How can a small helical protein grip a surface where exposed nonpolar side chains lie among backbone groups and charged residues that are already well served by water? That is the problem posed by this site on a thioredoxin-dependent peroxiredoxin from Schleiferiaceae, and the binder is a minibinder of 67 residues. All structures here are modelled, and every effect on binding is a computational judgement of the predicted interface rather than a measurement.

Target sequence, which may be one domain of the protein: MLNIGTDAPEFKCINQKGKTIQLSDFVGKKIVVLYFYPKDFTPGCTVQACSFRDEYEQFMEYGAEVIGISADSEESHKKFAGNYSLPFHLCSDPDGTIRKSYKVPVGFLSIFFSRITYIIGLDGKIAWAYKSNLAPASHVSEALKIVEELQLRNFQ

Starting binder: SPPLTEEEREAGLRYVRGVWAFVRRKRGATREIRAREEAVLERVRRARTVAEAMAALLISPGPYLRQ

The predicted pose of the binder on its target:
């Protein structure tokens, strides 16, 4: 897991709508909530995605964007986002290159992958990192607290 | 399929409880939702192998989470 204060690795990927997403598009413009999850449609990943969806307007109000990363295909992400009305980016990492650059390990059983959320500040540095494999909704509530704190600092 | 260890069983039970805690928070702890959660927990409790446990852990609460 990357340490707080380190530069967030650049990444480039295709979202569920066929659009290229890269970290440098957001640096200096938005706080990025970058979360890694094991696999579309599994119960924990569905709860986590739906929790982010339910709070998405609040994240946007705090000047944050949400990006979910998994090894699933663009087509799978399109179905997942359509089924659960997910308004944020789902980014395809089929060879695990992004996951490895963010030092996210492969966990016990595929549905128990290490579930990690990073918050990347406007300066492009890791501001926060959270790991909880068994409490997927907690990633959302914890991320929201930190994004609010960062947003308050940014309006000084 | 390898035999399920007790550590793996306990992790599976916590996972199911966490998933269904979110469902209860969103939809309430109705008789139907409690019954569905208990059914999944029981499958994990009685699982003998990793494969049996995985089948239980993949039971989705998807219908309760769609908008």
């Amino acid at each position: 897991m990357l340490n707080i204060g380190t530069d967030a690795p650049e990444f480039k990927c295709i979202n569920q709508k066929g659009k290229t997403i890269q970290l440098s598009d957001f640096v200096g413009k938005k706080i990025v909530v970058l979360y890694f999850y094991p696999k579309d449609f599994t119960p924990g990943c569905t709860v986590q995605a739906c929790s982010f969806r339910d709070e998405y307007e609040q994240f946007m109000e705090y000047g944050a964007e949400v990006i979910g990363i998994s090894a699933d295909s663009e087509e799978s992400h399109k179905k997942f986002a359509g089924n659960y009305s997910l308004p944020f980016h789902l980014c395809s990492d089929p060879d695990g290159t992004i996951r490895k650059s963010y030092k996210v390990p492969v966990g016990f059983l595929s549905i128990f992958f290490s579930r990690i959320t990073y918050i990347i500040g406007l300066d492009g540095k890791i501001a926060w990192a959270y790991k909880s494999n068994l409490a997927p909704a907690s990633h959302v509530s914890e991320a929201l607290k930190i994004v609010e704190e960062l947003q308050l600092r940014n309006f000084q | 399929s390898p035999p399920l260890t007790e550590e793996e069983r306990e992790a599976g039970l916590r996972y199911v409880r966490g998933v269904w805690a979110f469902v209860r928070r969103k939809r309430g702890a109705t008789r139907e939702i409690r019954a569905r959660e208990e059914a999944v927990l029981e499958r994990v409790r009685r699982a003998r192998t990793v494969a049996e446990a995985m089948a239980a852990l993949l039971i989705s609460p998807g219908p309760y989470l769609r908008q």

Each candidate adds one mutation to the parent, meaning the best design so far, and is compared with it. Mutations are always in the binder.

Problem. Gly62 lies in the binder's C-terminal loop and only grazes the target's Tyr84. What happens with phenylalanine in place of Gly62?

Solution. Predicted affinity decreases, and the parent stays. Despite its size, the ring makes no more than glancing contact with Tyr84. Glycine allows backbone shapes that other residues resist, so the loop probably gives up that freedom for little in return.

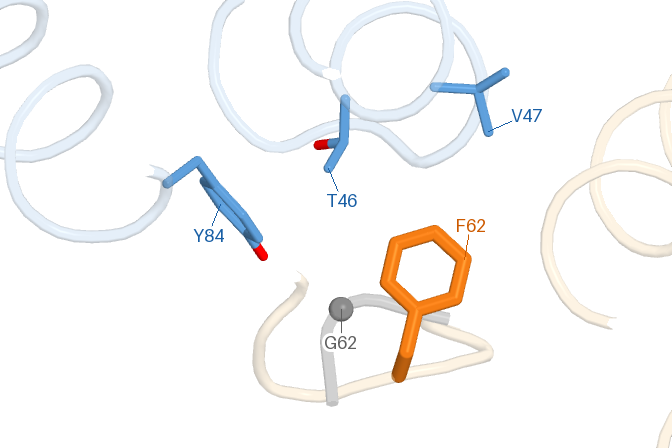
Phenylalanine (orange) in place of Gly62 (gray), with the target's Thr46, Val47 and Tyr84 in blue. In every panel, a dashed line is a polar contact in that particular model; the text follows the consensus of the predictions, so the two can differ.

Problem. Met54, in the binder's third helix, rests against the target's Ile111. How does phenylalanine in place of Met54 fare?

Solution. The mutation is predicted to be neutral and is not kept. Phenylalanine leans on Ile111 as methionine does, which suggests that an aromatic ring adds nothing useful to this contact.

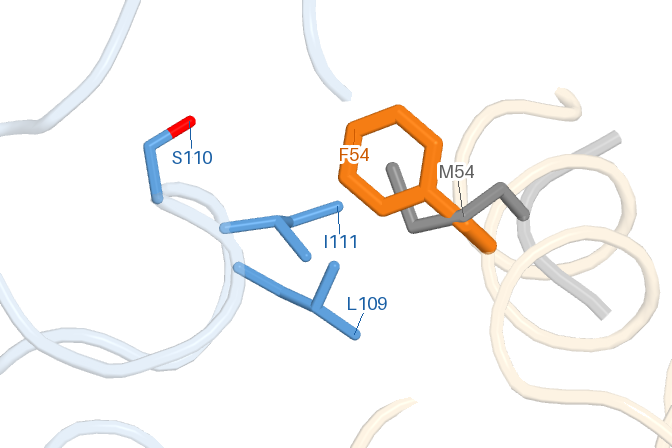
Phenylalanine in place of Met54, beside the target's Leu109, Ser110 and Ile111.

Problem. Ala55, next along the third helix, has no consistent contact with the target. What does arginine in place of Ala55 do?

Solution. Predicted affinity is essentially unchanged, so alanine remains. Even the long arginine side chain finds no lasting partner, presumably because this position faces away from the interface.

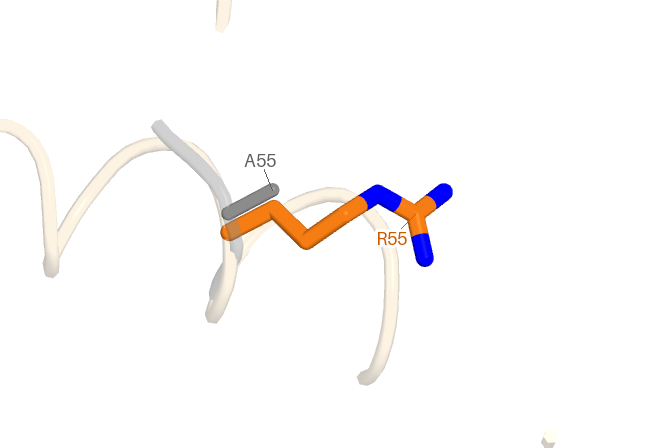
Arginine in place of Ala55, with no target residue near enough to be drawn.

Problem. Near the binder's C-terminus, Arg66 lies against the target's Tyr84. What follows from aspartate in place of Arg66?

Solution. This candidate underperforms in silico and is set aside. Aspartate merely brushes the target's Asn83 and Tyr84. It probably lacks the reach to lie along the tyrosine ring, although the charge also reverses and the two effects cannot be separated.

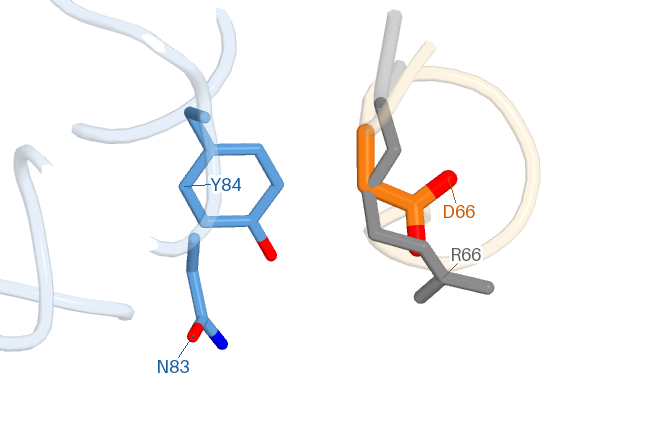
Aspartate in place of Arg66, near the target's Asn83 and Tyr84.

Problem. The parent still has Met54 against the target's Ile111. What is the effect of a negative charge here, with glutamate in place of Met54?

Solution. The candidate is an equally good predicted binder, and the parent stands. Glutamate keeps the contact with Ile111, probably through the methylene groups of its stalk. A wholly nonpolar side chain seems unnecessary here.

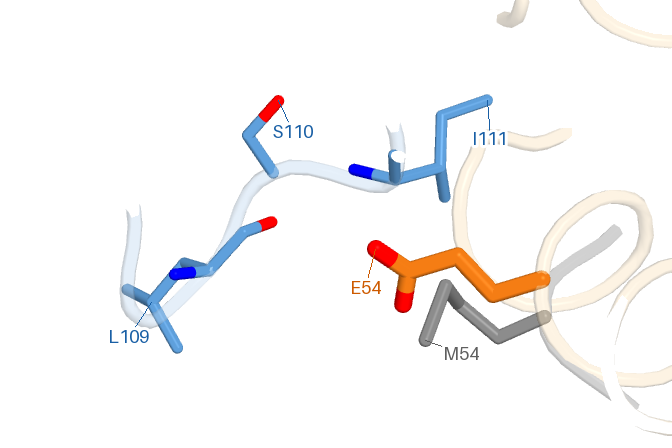
Glutamate in place of Met54, with the target's Leu109, Ser110 and Ile111.

Problem. Tyr15, in the binder's first helix, sits against the target's Gly44 and Phe112 and forms a hydrogen bond to the Gly44 backbone. How does alanine in place of Tyr15 compare?

Solution. The mutation is predicted to be deleterious, and tyrosine is retained. Alanine only skims the target's Phe113 and Leu134. Packing and the hydrogen bond vanish together, so this candidate alone cannot say which loss matters.

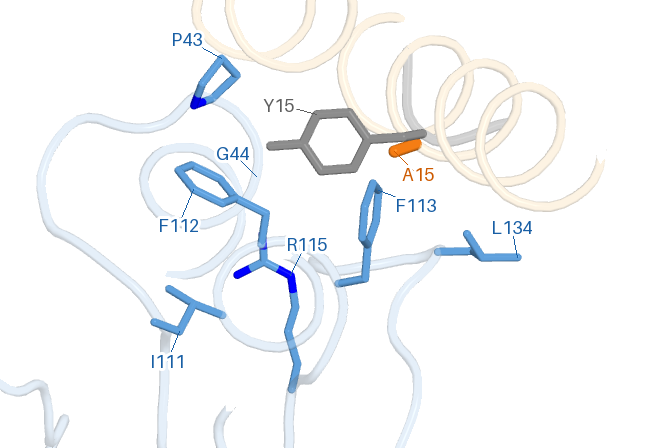
Alanine in place of Tyr15, among target residues including Gly44, Phe112, Phe113 and Leu134.

Problem. Met54 offers the target's Ile111 a flexible, uncharged chain. What about a positively charged one, with lysine in place of Met54?

Solution. Predicted affinity increases, and this candidate becomes the parent. Lysine keeps the Ile111 contact and adds a hydrogen bond to the backbone of the target's Ser110. Elsewhere, the binder's Ala11 settles against the target's Phe112 and Leu134, and the binder's Val50 against Ile111. Methionine, phenylalanine and glutamate all reach Ile111 too, but none has a side chain suited to donating a hydrogen bond, which is the likely difference.

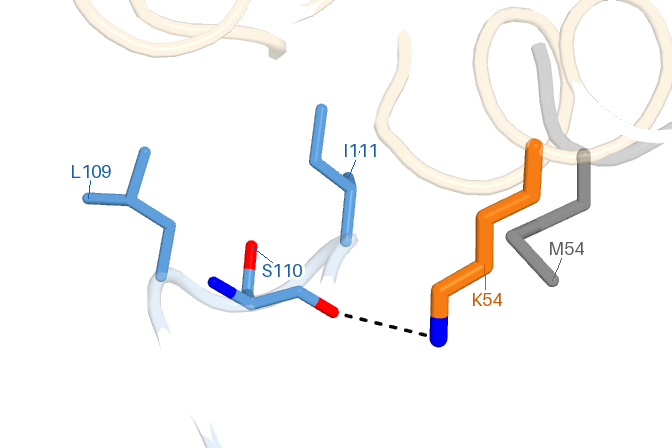
Lysine in place of Met54, alongside the target's Leu109, Ser110 and Ile111.

Problem. In the new parent, Tyr15 touches the target's Gly44, Phe112 and Leu134 and retains its hydrogen bond to the Gly44 backbone. What comes of leucine in place of Tyr15?

Solution. The two perform alike in silico, so Tyr15 stays. Leucine gives up the hydrogen bond but nestles against the target's Phe112, Leu134 and Pro136. Taken with the alanine result, this suggests that nonpolar bulk matters more here than the hydroxyl group.

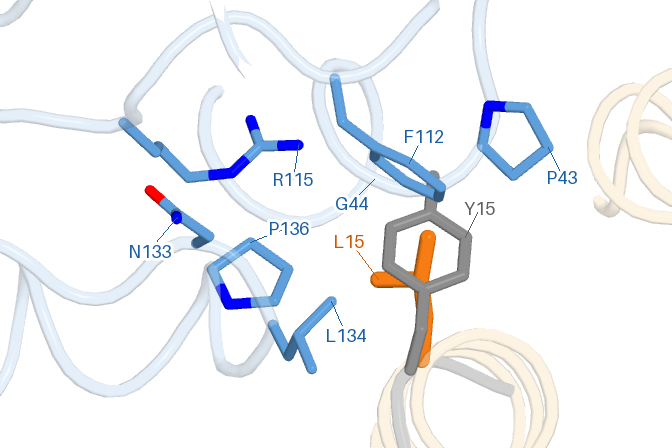
Leucine in place of Tyr15, with target residues including Gly44, Phe112, Leu134 and Pro136.

Problem. The binder's loop residue Leu65 fits against the target's Thr46, Val47 and Tyr84, while its backbone forms a hydrogen bond with the target's Arg53. How does methionine in place of Leu65 perform?

Solution. It gives a poorer predicted binder and is dropped. Methionine preserves all these interactions and also reaches the target's Cys50, so the contacts do not explain the result. Its more flexible chain may cost more to hold still than branched leucine does.

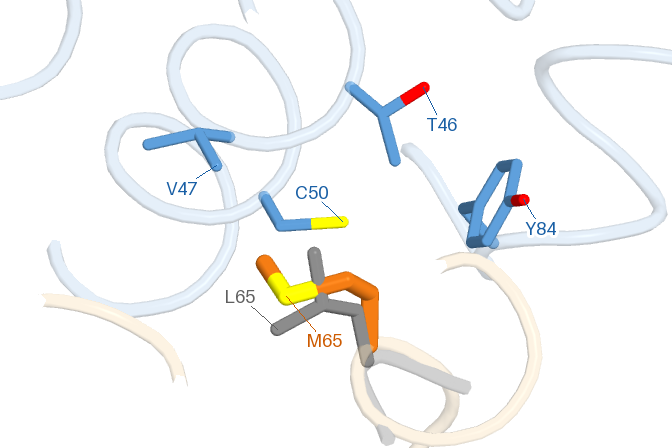
Methionine in place of Leu65, with the target's Thr46, Val47, Cys50 and Tyr84.

Problem. Gly12, in the first helix, is in faint contact with the target's Phe112. What changes with alanine in place of Gly12?

Solution. The predicted effect is neutral, and glycine stays. The added methyl group only grazes the target's Ile111 and Phe112, apparently burying too little surface to matter.

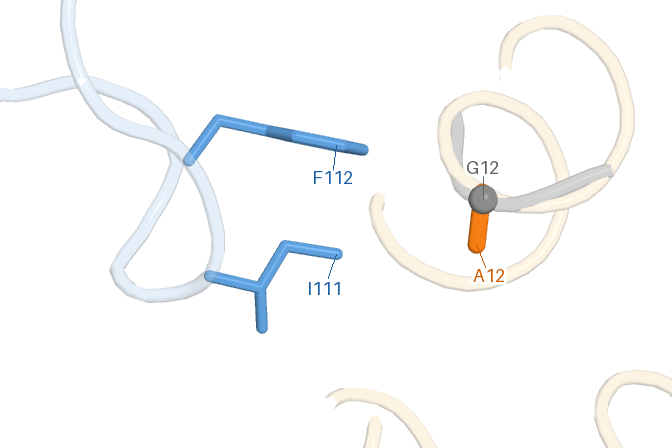
Alanine in place of Gly12, near the target's Ile111 and Phe112.

Problem. Pro63 belongs to the binder's C-terminal loop and has no settled contact with the target. What is the result of glutamate in place of Pro63?

Solution. The candidate outperforms the parent in silico, and Glu63 is carried forward. Glutamate has no regular partner on the target either, so contacts offer no explanation. Releasing proline's backbone constraint might help the neighbouring residues settle, or the charge might act at a distance.

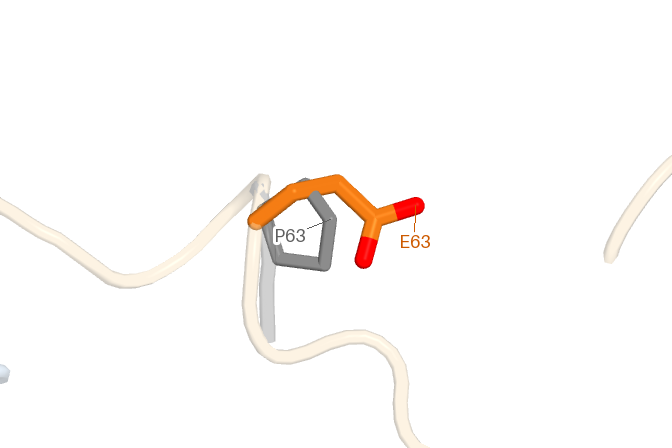
Glutamate in place of Pro63, with no target residue close enough to show.

Problem. With Lys54 and Glu63 now in the binder, Ala55 still lacks a partner on the target. How does arginine in place of Ala55 fare in this setting?

Solution. Predicted binding holds level, and the mutation is not adopted. Arginine again stays out of the interface. A contact between the binder's Arg66 and the target's Asn83 disappears at no evident cost.

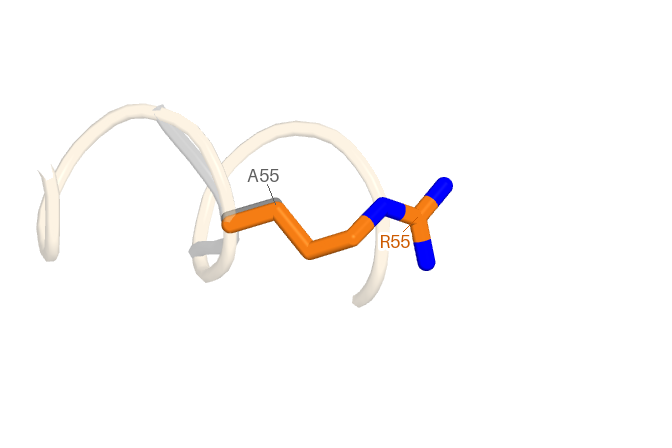
Arginine in place of Ala55, without any target residue in drawing range.

Problem. Val19, in the first helix, meets the target's Pro43 and Val47. What does leucine in place of Val19 do?

Solution. The mutation is predicted to be beneficial and joins the parent. Leucine keeps both contacts and extends to the target's Gly44 and Pro136. The binder's Ser60 now meets Pro43 and its Leu65 meets the target's Cys50, while its Leu58 leaves the target's Thr42. The extra carbon probably fills space that valine leaves open, and leucine also generally suits a helix better.

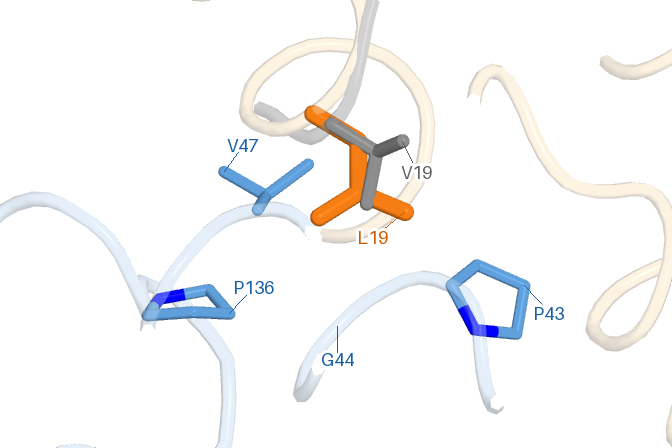
Leucine in place of Val19, amid the target's Pro43, Gly44, Val47 and Pro136.

Problem. The binder's Gly62 now lightly brushes the target's Thr46 and Tyr84. What happens with isoleucine in place of Gly62?

Solution. Predicted affinity decreases sharply, and glycine is retained. Isoleucine does press against Tyr84, but the interface shifts. The binder's Pro61 loses the target's Pro43 and its Leu65 loses the target's Cys50, and new contacts with the target's Ser110 and Pro136 evidently do not compensate. Since phenylalanine also underperforms here, the loop probably depends on glycine's small size or backbone freedom.

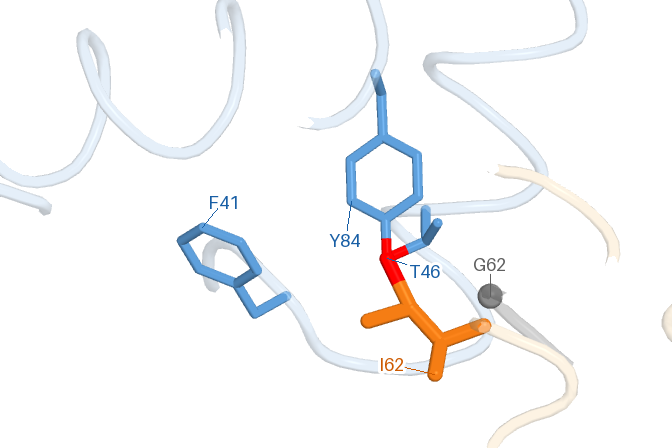
Isoleucine in place of Gly62, with the target's Phe41, Thr46 and Tyr84.

Problem. In the parent that includes Leu19, Ala55 remains without a stable target contact. What is the effect of arginine in place of Ala55 now?

Solution. Once more it is predicted to be neutral and is left out. Arginine engages nothing consistently, and the same answer in three different parents argues that this position contributes little to the interface.

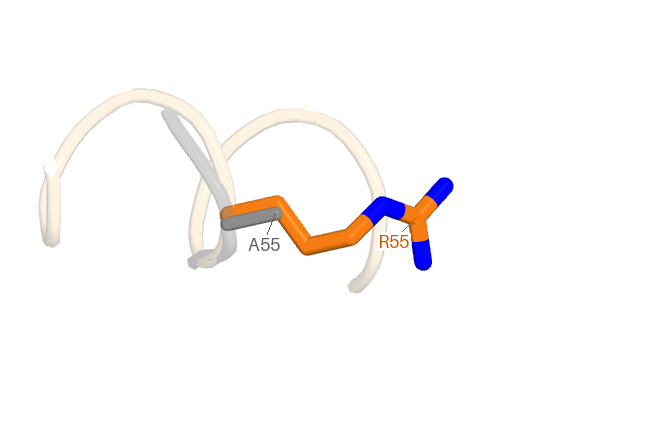
Arginine in place of Ala55, with the target too distant to be drawn.

Problem. The binder's Leu19 touches the target's Pro43, Gly44, Val47 and Pro136. How does methionine in place of Leu19 compare?

Solution. The candidate is a poorer predicted binder, so leucine stays. Methionine contacts only Pro43 and Val47, as valine did. Length alone seems insufficient, and leucine's forked tip is probably what lets it cover Gly44 and Pro136 as well.

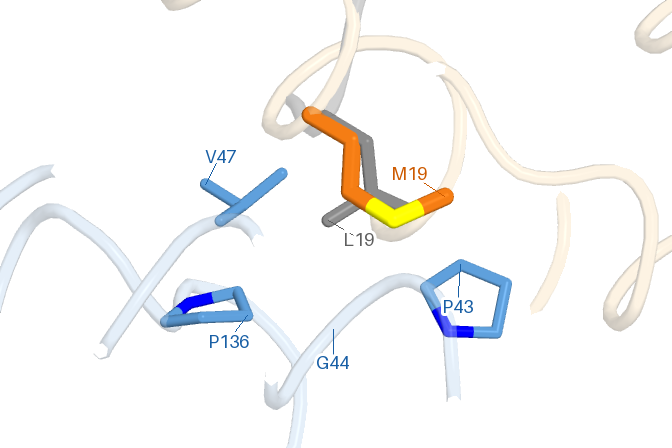
Methionine in place of Leu19, with the target's Pro43, Gly44, Val47 and Pro136.

Problem. Arg14, in the first helix, makes only marginal contact with the target's Leu134 in the current parent. What follows from tyrosine in place of Arg14?

Solution. This is a better predicted binder, and it becomes the parent. Tyrosine rests firmly against Leu134. A broad ring probably covers that nonpolar side chain more effectively than a mobile, charged arginine can.

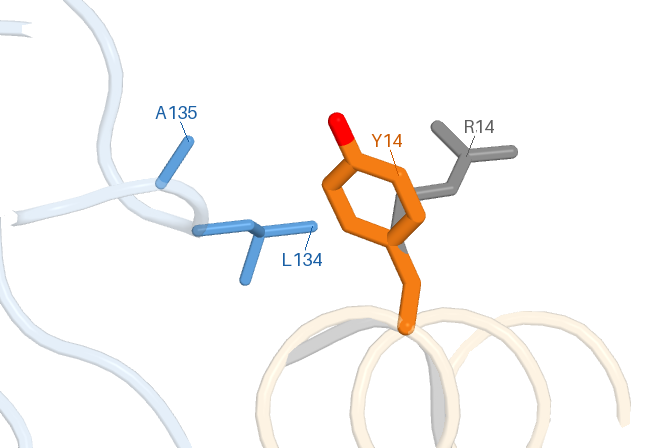
Tyrosine in place of Arg14, beside the target's Leu134 and Ala135.

Problem. The binder's Leu65 now lies against the target's Thr46, Val47, Cys50 and Tyr84, with its backbone still bonded to the target's Arg53. What comes of asparagine in place of Leu65?

Solution. The mutation is predicted to be strongly deleterious and is discarded. Asparagine forms a hydrogen bond to the backbone of the target's Asn83, but of leucine's partners it keeps only Tyr84. Contacts shift elsewhere too, with the binder's Phe22 trading the target's Cys50 for Ala137 and the binder's Ala11 losing the target's Phe112. Although similar in size to leucine, a polar amide seems unable to anchor the loop on this largely nonpolar patch.

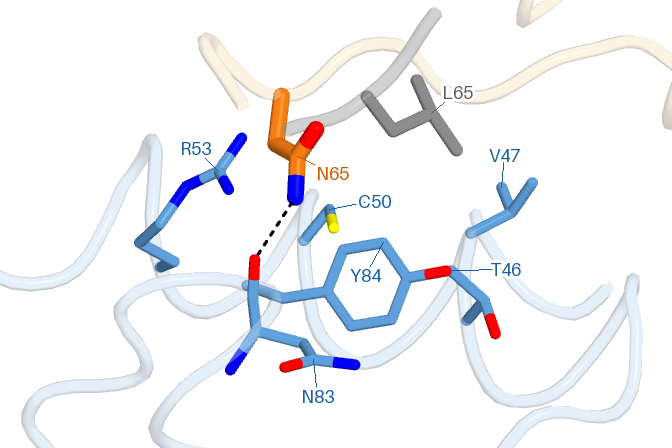
Asparagine in place of Leu65, with the target's Thr46, Val47, Cys50, Arg53, Asn83 and Tyr84.

Problem. Phe22, in the first helix, covers Val47, Cys50 and Ser51 on a helix of the target. How does arginine in place of Phe22 perform?

Solution. It underperforms by a wide margin in silico, and the parent is kept. The candidate cannot be placed reliably on the target, so its contacts are unknown. A plausible reading is that the ring is a central nonpolar anchor, in a spot where a charged group would be costly to bury.

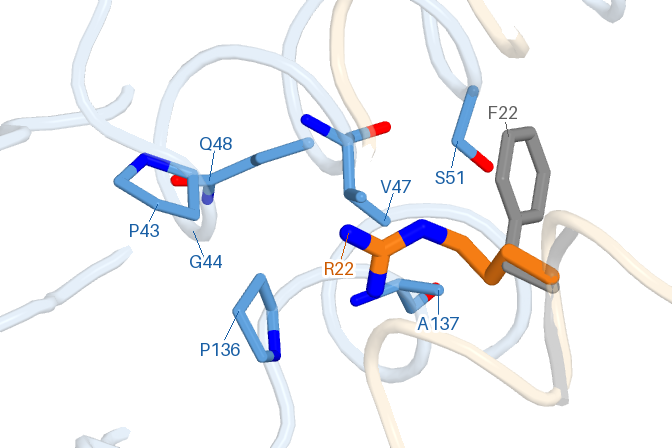
Arginine in place of Phe22, laid onto the parent's pose, with target residues including Val47, Ser51, Pro136 and Ala137.

The best design overall carries tyrosine in place of Arg14, leucine in place of Val19, lysine in place of Met54 and glutamate in place of Pro63. It is a far better predicted binder than the starting design, and its interface is modelled with confidence.

Final binder: SPPLTEEEREAGLYYVRGLWAFVRRKRGATREIRAREEAVLERVRRARTVAEAKAALLISPGEYLRQ

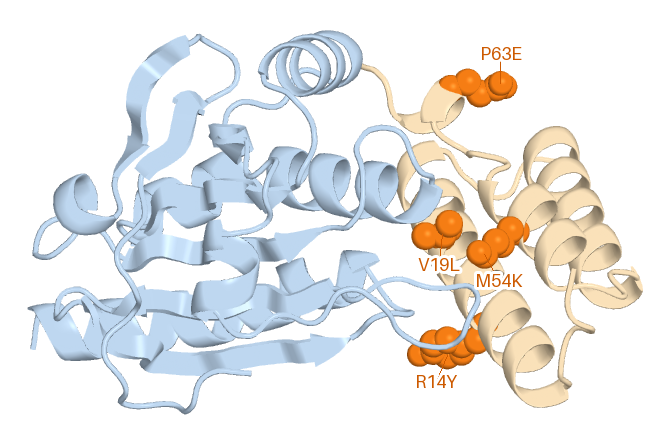
The whole final complex, with the target in pale blue, the binder in pale orange and the side chains that differ from the start as orange spheres.

For this target, the predictions favor a first helix with a well-fitted nonpolar face. Binder position 22 calls for phenylalanine over the target's Val47, Cys50 and Ser51, and position 19 for leucine against the target's Pro43, Gly44, Val47 and Pro136. Position 15 needs bulk near the target's Phe112, supplied by either tyrosine or leucine, and position 14 does better with tyrosine than arginine against the target's Leu134. In the third helix, position 54 tolerates varied side chains, but lysine is favored, apparently because it both lies on the target's Ile111 and bonds to the backbone of Ser110.

In the binder's C-terminal loop, the predictions favor Leu65 on the target's patch around Val47 and Tyr84, Arg66 along that same tyrosine, and glycine at 62. Glutamate is preferred to proline at 63, for reasons the contacts leave open. Alanine at 12 and arginine at 55 bring no predicted gain. The changes the predictions disfavor are arginine at 22, asparagine at 65, bulk at 62, alanine at 15, aspartate at 66, and methionine in place of the leucines at 19 and 65.